Designing an antibody Fv against a bacterial cupin

How do you grip a surface where exposed backbone, charged side chains and greasy patches lie side by side? That is the problem posed by our target, a bacterial cupin: any polar group we bury needs a new partner, and the nonpolar patches need a matching shape. Every structure and binding effect here is computed rather than measured.

The target sequence: MAKLVDQPAQIKTTDHKIINEFIGRANSKTSSVSIALLESPVGWKEPGQVPGFAEYSVVLEGILHVETKTGSFDVNAGQAIIVEKDEWVRYSTPKKWTKYLAVCIPAFSPDKVYQDE

The starting antibody: VH: QVQLLESGGKLVKPGGSLRLSCAASGFTFSDYSMIWIRQAPGKGLEWISYITLIGNVIIYADSLMGRFTISRDNAKNSLYLQMNSLRTEDTAVYYCARERGIEYGGFKVATGFDHWGQGTLVTVSS VL: DIVMTQSPLSLPVTPGEPASISCRSSQSLNPNNEFQHVEWYLQKPGQSPQLLIYLASNRFSGVPDRFSGSGSGTDFTLKISRVEAEDAGVYYCMQDTPDSLTFGGGTKVEIK

Here is the predicted structure of the unmutated complex.
């Protein structure tokens, strides 16, 4: 049976931005996947972390910069990037305001992430 | 080890100004949003101001009425609070703290403040 | 502005007994969101606050499992299943919305 998700759940970030999660533990009570819309201003940079889940990002507008231990990537609009679980990653938007979908498998959970240190 | 060390607290007269510093070590300071909190003697905790890791968003508690300015210098691993037009009710221990975050799709979910400094005492009295 | 009201203000507890601390917000926090941005802190005498619980119900690293948090909307609770002497101090809840951060007034836990 199909289920309409009327509104995202808004999750506050450390940099005064909002994660709009449509599907996942916060909103639809879904544990297999989370799907969130993220909008990031130019010049934004996050600390690196090692997530306990895979992350798939699809860039809708702008350029998402992604650092990994094996290299770095500029992910342009119309492109996507796969980051496997347990891989170190750091995201940023140094060049443009960027809008992207983040897909996490399994769904994001607060207890499945290590912070970089 | 992670350390935050506030300094600059002293006795000042009402109407005066004072600048507090918070020196960070043992972690990458530029990766963390920061906050100032104060605690008047015998009272609870009161939020003062918040600044993001690169300083592009700054928020103040409404009660301060524009008298305080938060800033940071990531090259010096330092956070600052400029306090102007001080009043006796500003007497307090002032703490800095760093905001903890956990990864979600490239953003960090806010999960509170995991390290606090020891505090510095500001006394505003005639 | 959101007001966080803690009760009780003072809580004397016999060692080994449970304790429960309430925090109530003046407005519903994070509606439609399982991840409630409420944290709990302990300030032991003469010390800076330390983080205990984040996102209403998640224990911070190193926090004993006798501490648990729960709640959503307007009502949040911190429970200690068996209080120990080292748990004495003042407990604060904090809400973290996009517009402001607000601490509760504090609950002083005293060991009898």
């Amino acid at each position: 049976m199909a289920k309409l998700v009327d509104q995202p759940a808004q999750i506050k970030t450390t940099d005064h931005k909002i994660i709009n999660e449509f599907i996942g533990r916060a909103n639809s009570k879904t544990s297999s996947v989370s799907i969130a819309l993220l909008e990031s201003p130019v010049g934004w940079k996050e600390p690196g972390q090692v997530p306990g889940f895979a992350e798939y990002s699809v860039v809708l507008e702008g350029i998402l910069h992604v650092e990994t231990k094996t290299g770095s990537f500029d992910v342009n609009a119309g492109q996507a990037i796969i980051v496997e679980k347990d891989e170190w990653v750091r995201y940023s938007t140094p060049k443009k305001w960027t809008k992207y979908l983040a897909v996490c498998i399994p769904a994001f959970s607060p207890d499945k992430v290590y912070q970089d240190e | 080890q992670v350390q935050l060390l506030e300094s600059g607290g002293k006795l000042v007269k009402p109407g005066g100004s004072l600048r507090l510093s918070c020196a960070a070590s043992g972690f990458t300071f530029s990766d963390y949003s920061m906050i100032w909190i104060r605690q008047a003697p015998g009272k609870g905790l009161e939020w003062i101001s918040y600044i993001t890791l690169i300083g592009n968003v700054i928020i103040y508690a409404d009660s301060l009425m524009g008298r305080f300015t938060i800033s940071r210098d990531n090259a010096k691993n330092s956070l600052y609070l400029q306090m102007n037009s001080l009043r006796t009710e500003d007497t307090a221990v002032y703490y800095c703290a760093r905001e903890r975050g956990i990864e979600y799709g490239g953003f960090k979910v806010a999960t509170g403040f995991d390290h606090w400094g020891q505090g510095t005492l500001v006394t505003v009295s005639s | 502005d959101i007001v966080m009201t803690q009760s009780p203000l003072s809580l004397p507890v016999t060692p080994g007994e449970p304790a429960s601390i309430s925090c109530r917000s003046s407005q519903s926090l994070n509606p439609n969101n399982e991840f409630q941005h409420v944290e709990w802190y302990l300030q032991k005498p003469g010390q800076s606050p330390q983080l205990l619980i984040y996102l209403a119900s998640n224990r911070f690293s190193g926090v004993p499992d006798r501490f648990s948090g729960s709640g959503s909307g307007t009502d949040f609770t911190l429970k200690i299943s068996r209080v120990e002497a080292e748990d004495a101090g003042v407990y604060y809840c904090m809400q973290d919305t996009p517009d402001s951060l607000t601490f509760g007034g504090g609950t002083k836990v005293e060991i009898k």

Numbering is sequential along each chain. At the start, the third heavy-chain loop lays Y104 and F107 around target I19, while light-chain D96 pairs with target K12. Each candidate makes swaps in the best design so far, the parent sequence.

Under heavy-chain Y50P + E103Q, binding to the target is predicted to be better. Heavy-chain E103 sits close to target E55, acid against acid, and glutamine turns that encounter into a hydrogen bond. Proline at 50 gives up the tyrosine's bond to the backbone of target T14. Relief of repulsion is the likely benefit, though the swaps are not tested separately. Both carry forward.

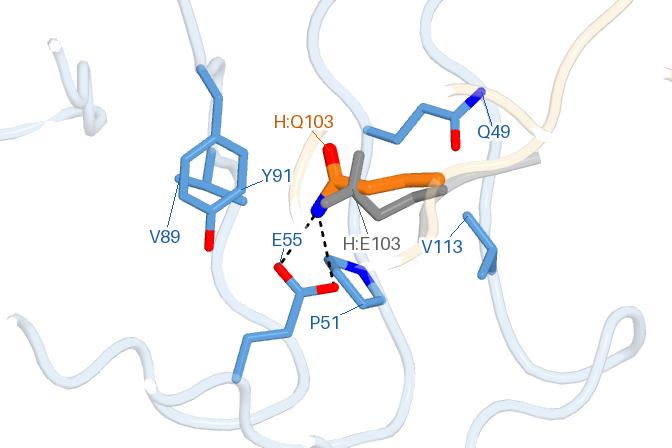
Heavy-chain E103Q near target Q49, E55 and Y91, with the old side chain gray, the new one orange and target residues blue. In every panel, a dashed line is a polar contact in that particular model; the text follows the consensus of the predictions, so the two can differ.

The heavy-chain D31H + G101L + F107L + light-chain E34S change seems, in the model, to hurt badly. In the parent sequence, heavy-chain D31 forms a salt bridge with target K45, G101 bonds through its backbone to target Q49, and F107 nestles among target I19, L38 and W44. The candidate cannot be placed reliably on the target, so we have no new contacts to explain the loss.

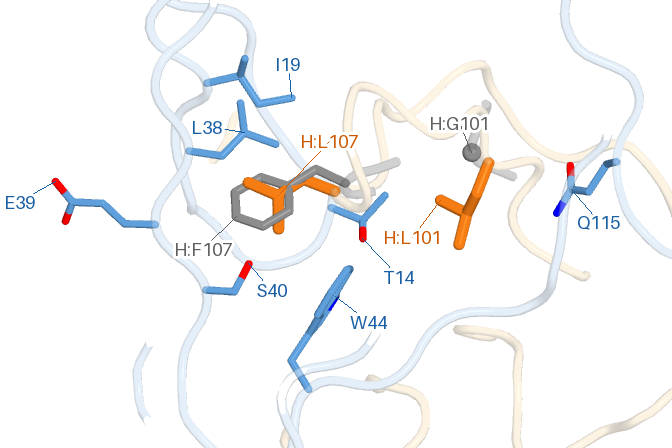
Heavy-chain F107L and G101L with target I19, L38, W44 and Q115.

For the mutant heavy-chain G101S + G106H + light-chain L55Y + D96P, predicted binding is greatly diminished. No trustworthy bound structure emerges. Proline cannot keep the salt bridge from light-chain D96 to target K12, and histidine may crowd the space that heavy-chain G106 occupies near target E55 and Y91, but these remain guesses.

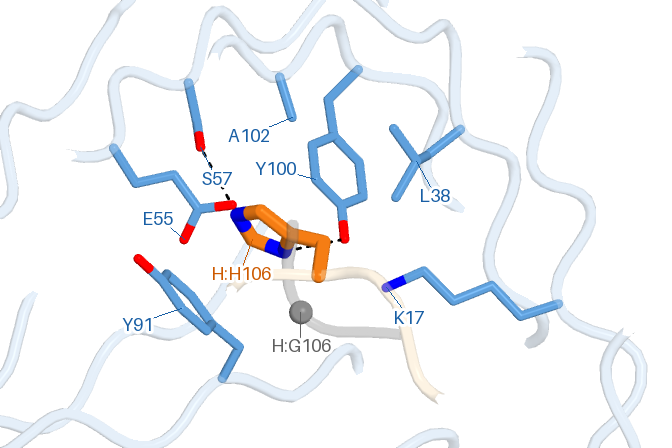
Heavy-chain G106H with target E55, Y91 and Y100.

Relative to the parent sequence, heavy-chain G106P makes the antibody a better predicted binder. Glycine only grazes the target. Proline rests against target F53 and F108, with a backbone hydrogen bond to Q49. The antibody shifts, and heavy-chain Y104 gains a bond to the backbone of target A26. The rigid ring probably both shapes the loop and gives the aromatics a nonpolar partner. We keep it.

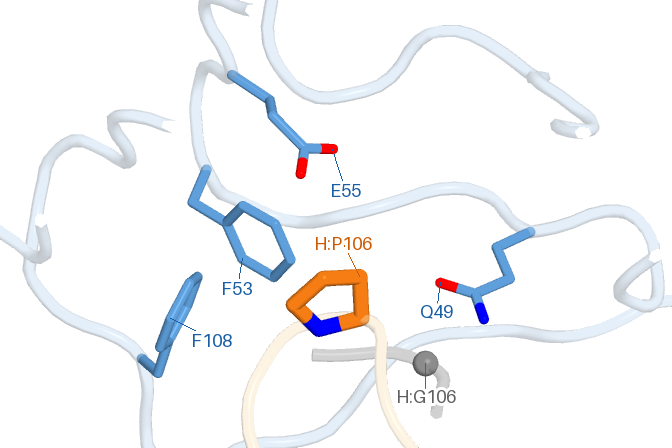
Heavy-chain G106P with target Q49, F53 and F108, the old binder laid onto the new pose.

Under heavy-chain P106G + F107Y, binding is predicted to be far worse. The antibody moves again, and position 106 leaves target F53 and F108. The new tyrosine finds hydrogen bonds to target S40 and the E39 backbone, yet these do not rescue the candidate. Losing proline plausibly accounts for part of the damage, given what adding it alone does.

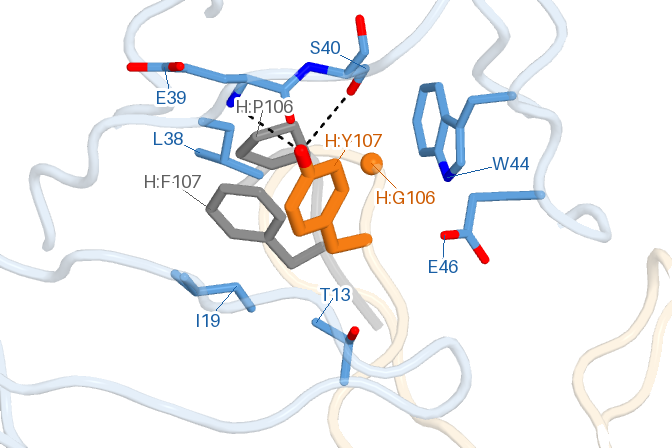
Heavy-chain P106G + F107Y with target L38, E39, S40 and W44, the old binder laid onto the new pose.

The heavy-chain P50Y + I58T + Q103E + light-chain F60L change is predicted to help. Tyrosine at 50 regains its bond to the target T14 backbone. Heavy-chain position 58 lets go of target H16 and P41, but neighbouring V57 takes them up. Light-chain position 60 has no lasting contact either way.

Why is glutamate acceptable again at 103? In the shifted arrangement it brushes target P110 and K112 instead of facing E55, so the earlier repulsion presumably no longer applies. We cannot credit any single swap, and all four enter the parent sequence.

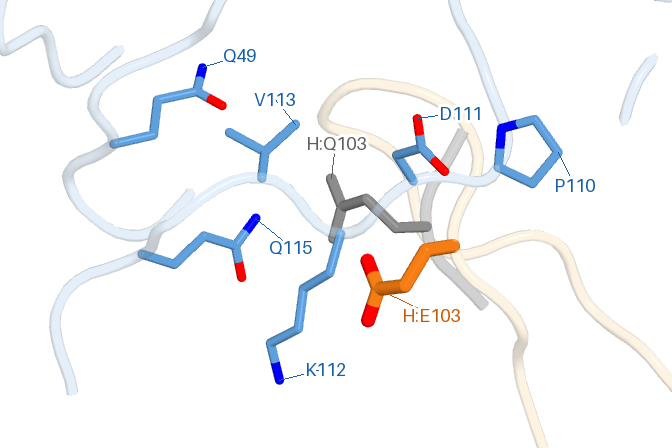
Heavy-chain Q103E with target P110, K112, V113 and Q115.

For the mutant heavy-chain Y104F + light-chain N33S + E34I + P98F, computed binding is diminished. Without its hydroxyl, heavy-chain residue 104 loses hydrogen bonds to target E21 and the A26 backbone. Light-chain S33 drops the bond to the target Q10 backbone, and I34 cannot form the salt bridge to target K29. Light-chain F98 spreads over more of the target, but that apparently does not repay the polar losses.

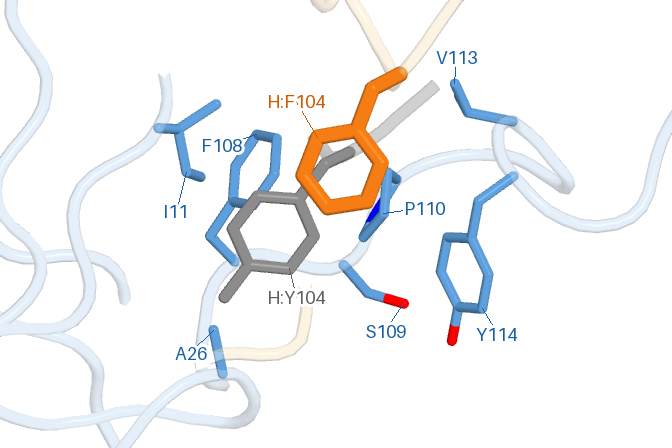
Heavy-chain Y104F with target I11, A26, F108 and P110.

Relative to the parent sequence, heavy-chain T52E + L53F + N56D + V109I makes a far poorer predicted binder. Glutamate at 52 now lies against target D15, which suggests charge repulsion, and aspartate at 56 loses the asparagine's bond to the target V42 backbone. The other two positions keep their partners, while heavy-chain Y104 slips off target I11 and E21. The added acids are reasonable suspects, though neither is isolated.

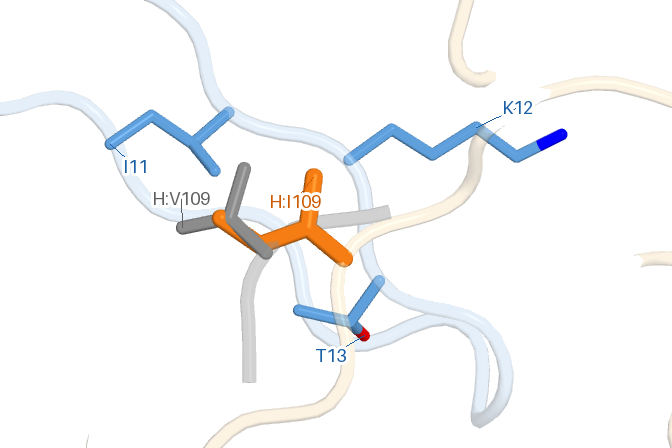
Heavy-chain V109I with target I11, K12 and T13.

Under heavy-chain E103Q + V109I, predicted binding is essentially unaffected. Isoleucine meets target I11 just as valine does, and position 103 goes from a glancing contact to no persistent one. Heavy-chain Y104 again leaves target I11 and E21, so neither that movement nor V109I readily explains the previous loss. The parent sequence stays.

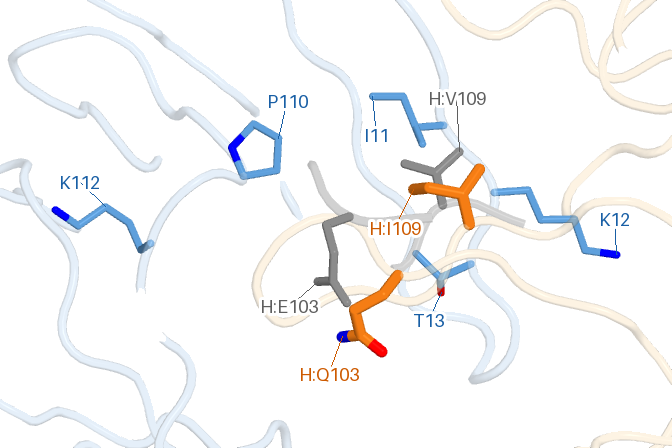
Heavy-chain E103Q + V109I with target I11, P110 and K112.

The heavy-chain E99L change seems to do next to nothing to computed binding. Leucine keeps the contact with target T14 but gives up a salt bridge to target K12. That lysine also has light-chain D96 as a partner, which may make this acid dispensable, and a new backbone bond from heavy-chain G105 to target Q115 may compensate. The swap is not kept.

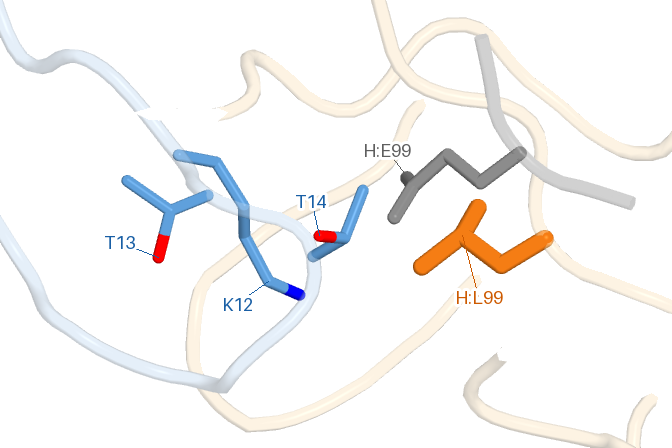
Heavy-chain E99L with target K12, T13 and T14.

For the mutant heavy-chain P106G + light-chain L60F, predicted binding is sharply diminished. Glycine abandons target F53 and F108, the antibody shifts, and heavy-chain N56 and V57 lose their hold on target V42 and P41. Light-chain position 60 stays out of steady contact, so the missing proline is the likelier cause.

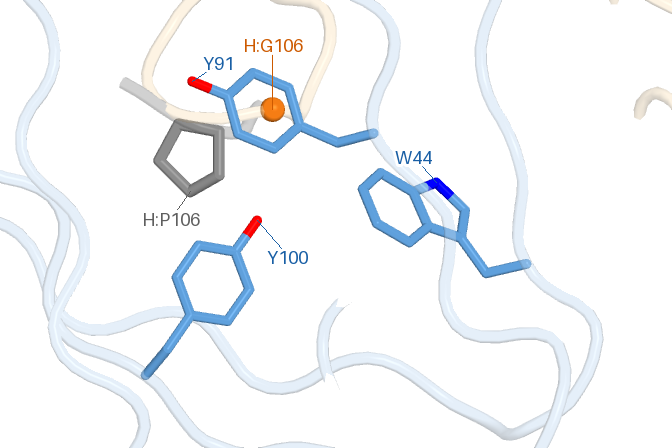
Heavy-chain P106G with target W44, Y91 and Y100, the old binder laid onto the new pose.

Relative to the parent sequence, light-chain E34V makes a roughly equivalent binder in the model. The salt bridge to target K29 disappears, but valine still leans on target A26 and keeps the backbone-to-backbone hydrogen bond there. That contact, which needs no charge, may be what this position really supplies. We stay with glutamate.

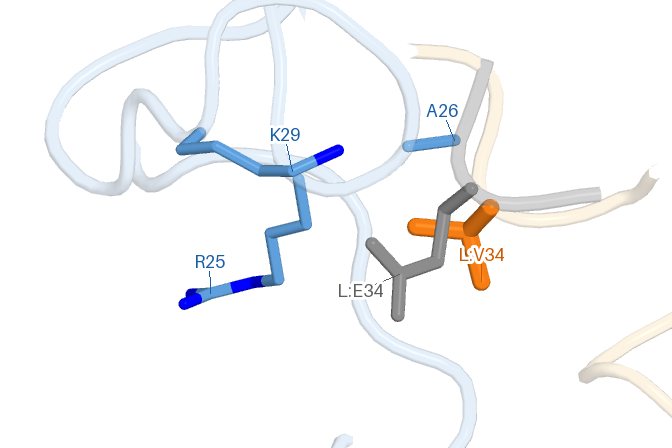
Light-chain E34V with target R25, A26 and K29.

Under heavy-chain L53P + N56G + light-chain N33Q + H37Y, binding is expected to be far worse. Heavy-chain P53 still touches target D15, and light-chain Y37 preserves the bond to the target K12 backbone. But heavy-chain G56 and light-chain Q33 lose the bonds to the backbone of target V42 and Q10, and light-chain N30 loses its bonds to target Q7 and P8. Leaving that backbone unpartnered is a plausible cost, though we cannot assign it to one swap.

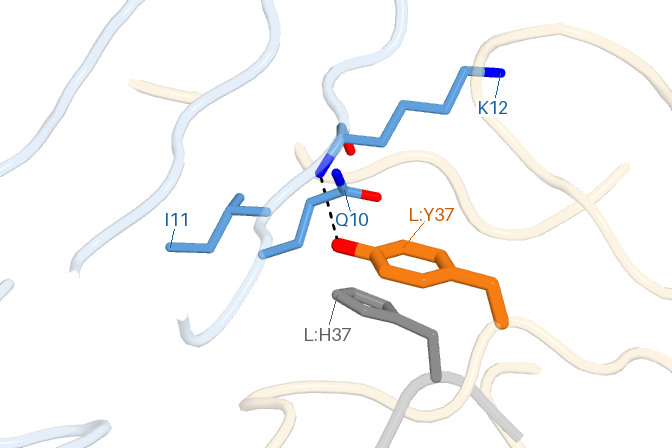
Light-chain H37Y with target Q10, I11 and K12.

The heavy-chain F107Y change is predicted to hurt severely. Phenylalanine sits among target K17, I19, L38 and F108. Tyrosine leaves K17 and L38 and bonds to target E21, while the antibody shifts and heavy-chain Y104 loses that same glutamate. Both candidates with tyrosine here gain hydrogen bonding and fare much worse, which suggests that satisfying the hydroxyl draws the ring from a better, largely nonpolar seat.

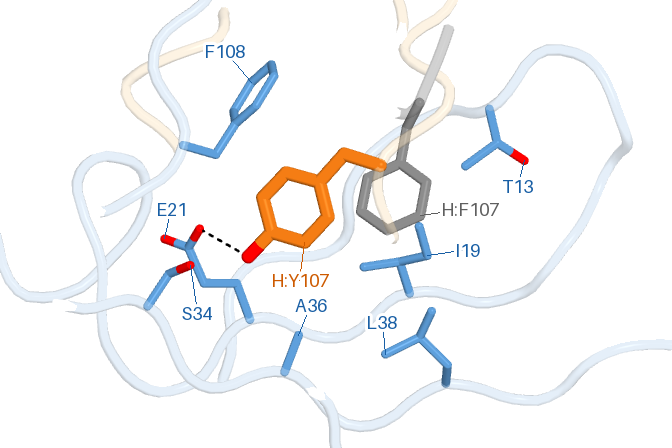
Heavy-chain F107Y with target I19, E21, L38 and F108, the old binder laid onto the new pose.

For the mutant heavy-chain Y104M, modelled binding is diminished. Tyrosine spans target I11, E21, A26, F108 and S109, whereas methionine settles only against P110 and makes none of the hydrogen bonds. Together with the phenylalanine candidate, this suggests that ring and hydroxyl work together. The E21 bond alone is an unlikely explanation, since other candidates lose it without penalty.

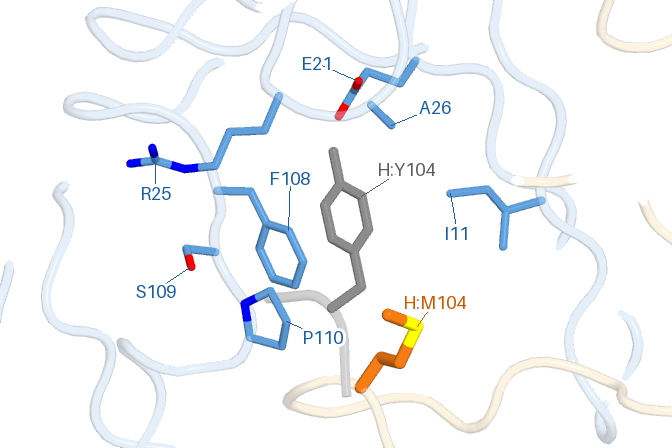
Heavy-chain Y104M with target I11, E21, A26 and P110.

The best design overall therefore carries heavy-chain I58T + G106P + light-chain F60L, the early swaps at 50 and 103 having been reversed. It is predicted to bind far better than the start, with a confidently modelled interface.

Its sequence: VH: QVQLLESGGKLVKPGGSLRLSCAASGFTFSDYSMIWIRQAPGKGLEWISYITLIGNVTIYADSLMGRFTISRDNAKNSLYLQMNSLRTEDTAVYYCARERGIEYGPFKVATGFDHWGQGTLVTVSS VL: DIVMTQSPLSLPVTPGEPASISCRSSQSLNPNNEFQHVEWYLQKPGQSPQLLIYLASNRLSGVPDRFSGSGSGTDFTLKISRVEAEDAGVYYCMQDTPDSLTFGGGTKVEIK

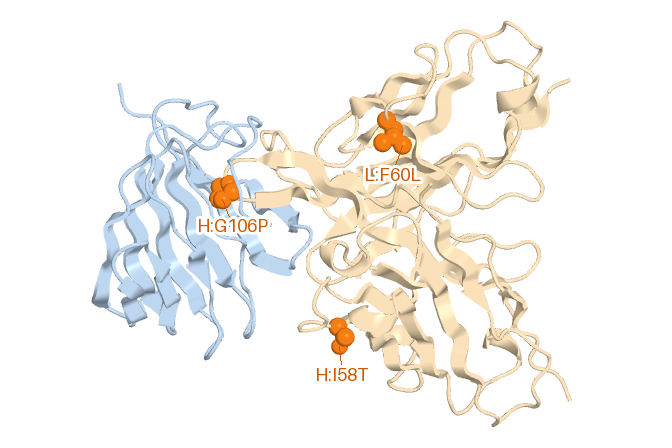
The whole final complex, with the target pale blue, the binder pale orange and side chains that differ from the start as orange spheres.

So what does this target want? The predictions favor an interface built on the third heavy-chain loop: tyrosine at 104 for packing and hydrogen bonding, proline at 106 against target F53 and F108, and phenylalanine at 107 beside target I19 and L38. Around that core they favor polar partners for exposed target backbone, such as heavy-chain Y50 and N56 and light-chain N33, and an acid at light-chain 96 for target K12, although this evidence comes from combined swaps.

They allow some freedom at heavy-chain 99, 103 and 109 and at light-chain 34, so not every salt bridge needs saving. In the heavy chain, they argue against methionine at 104, glycine at 106, a hydroxyl on the ring at 107 and, more tentatively, any acid placed against a target acid such as D15 or E55.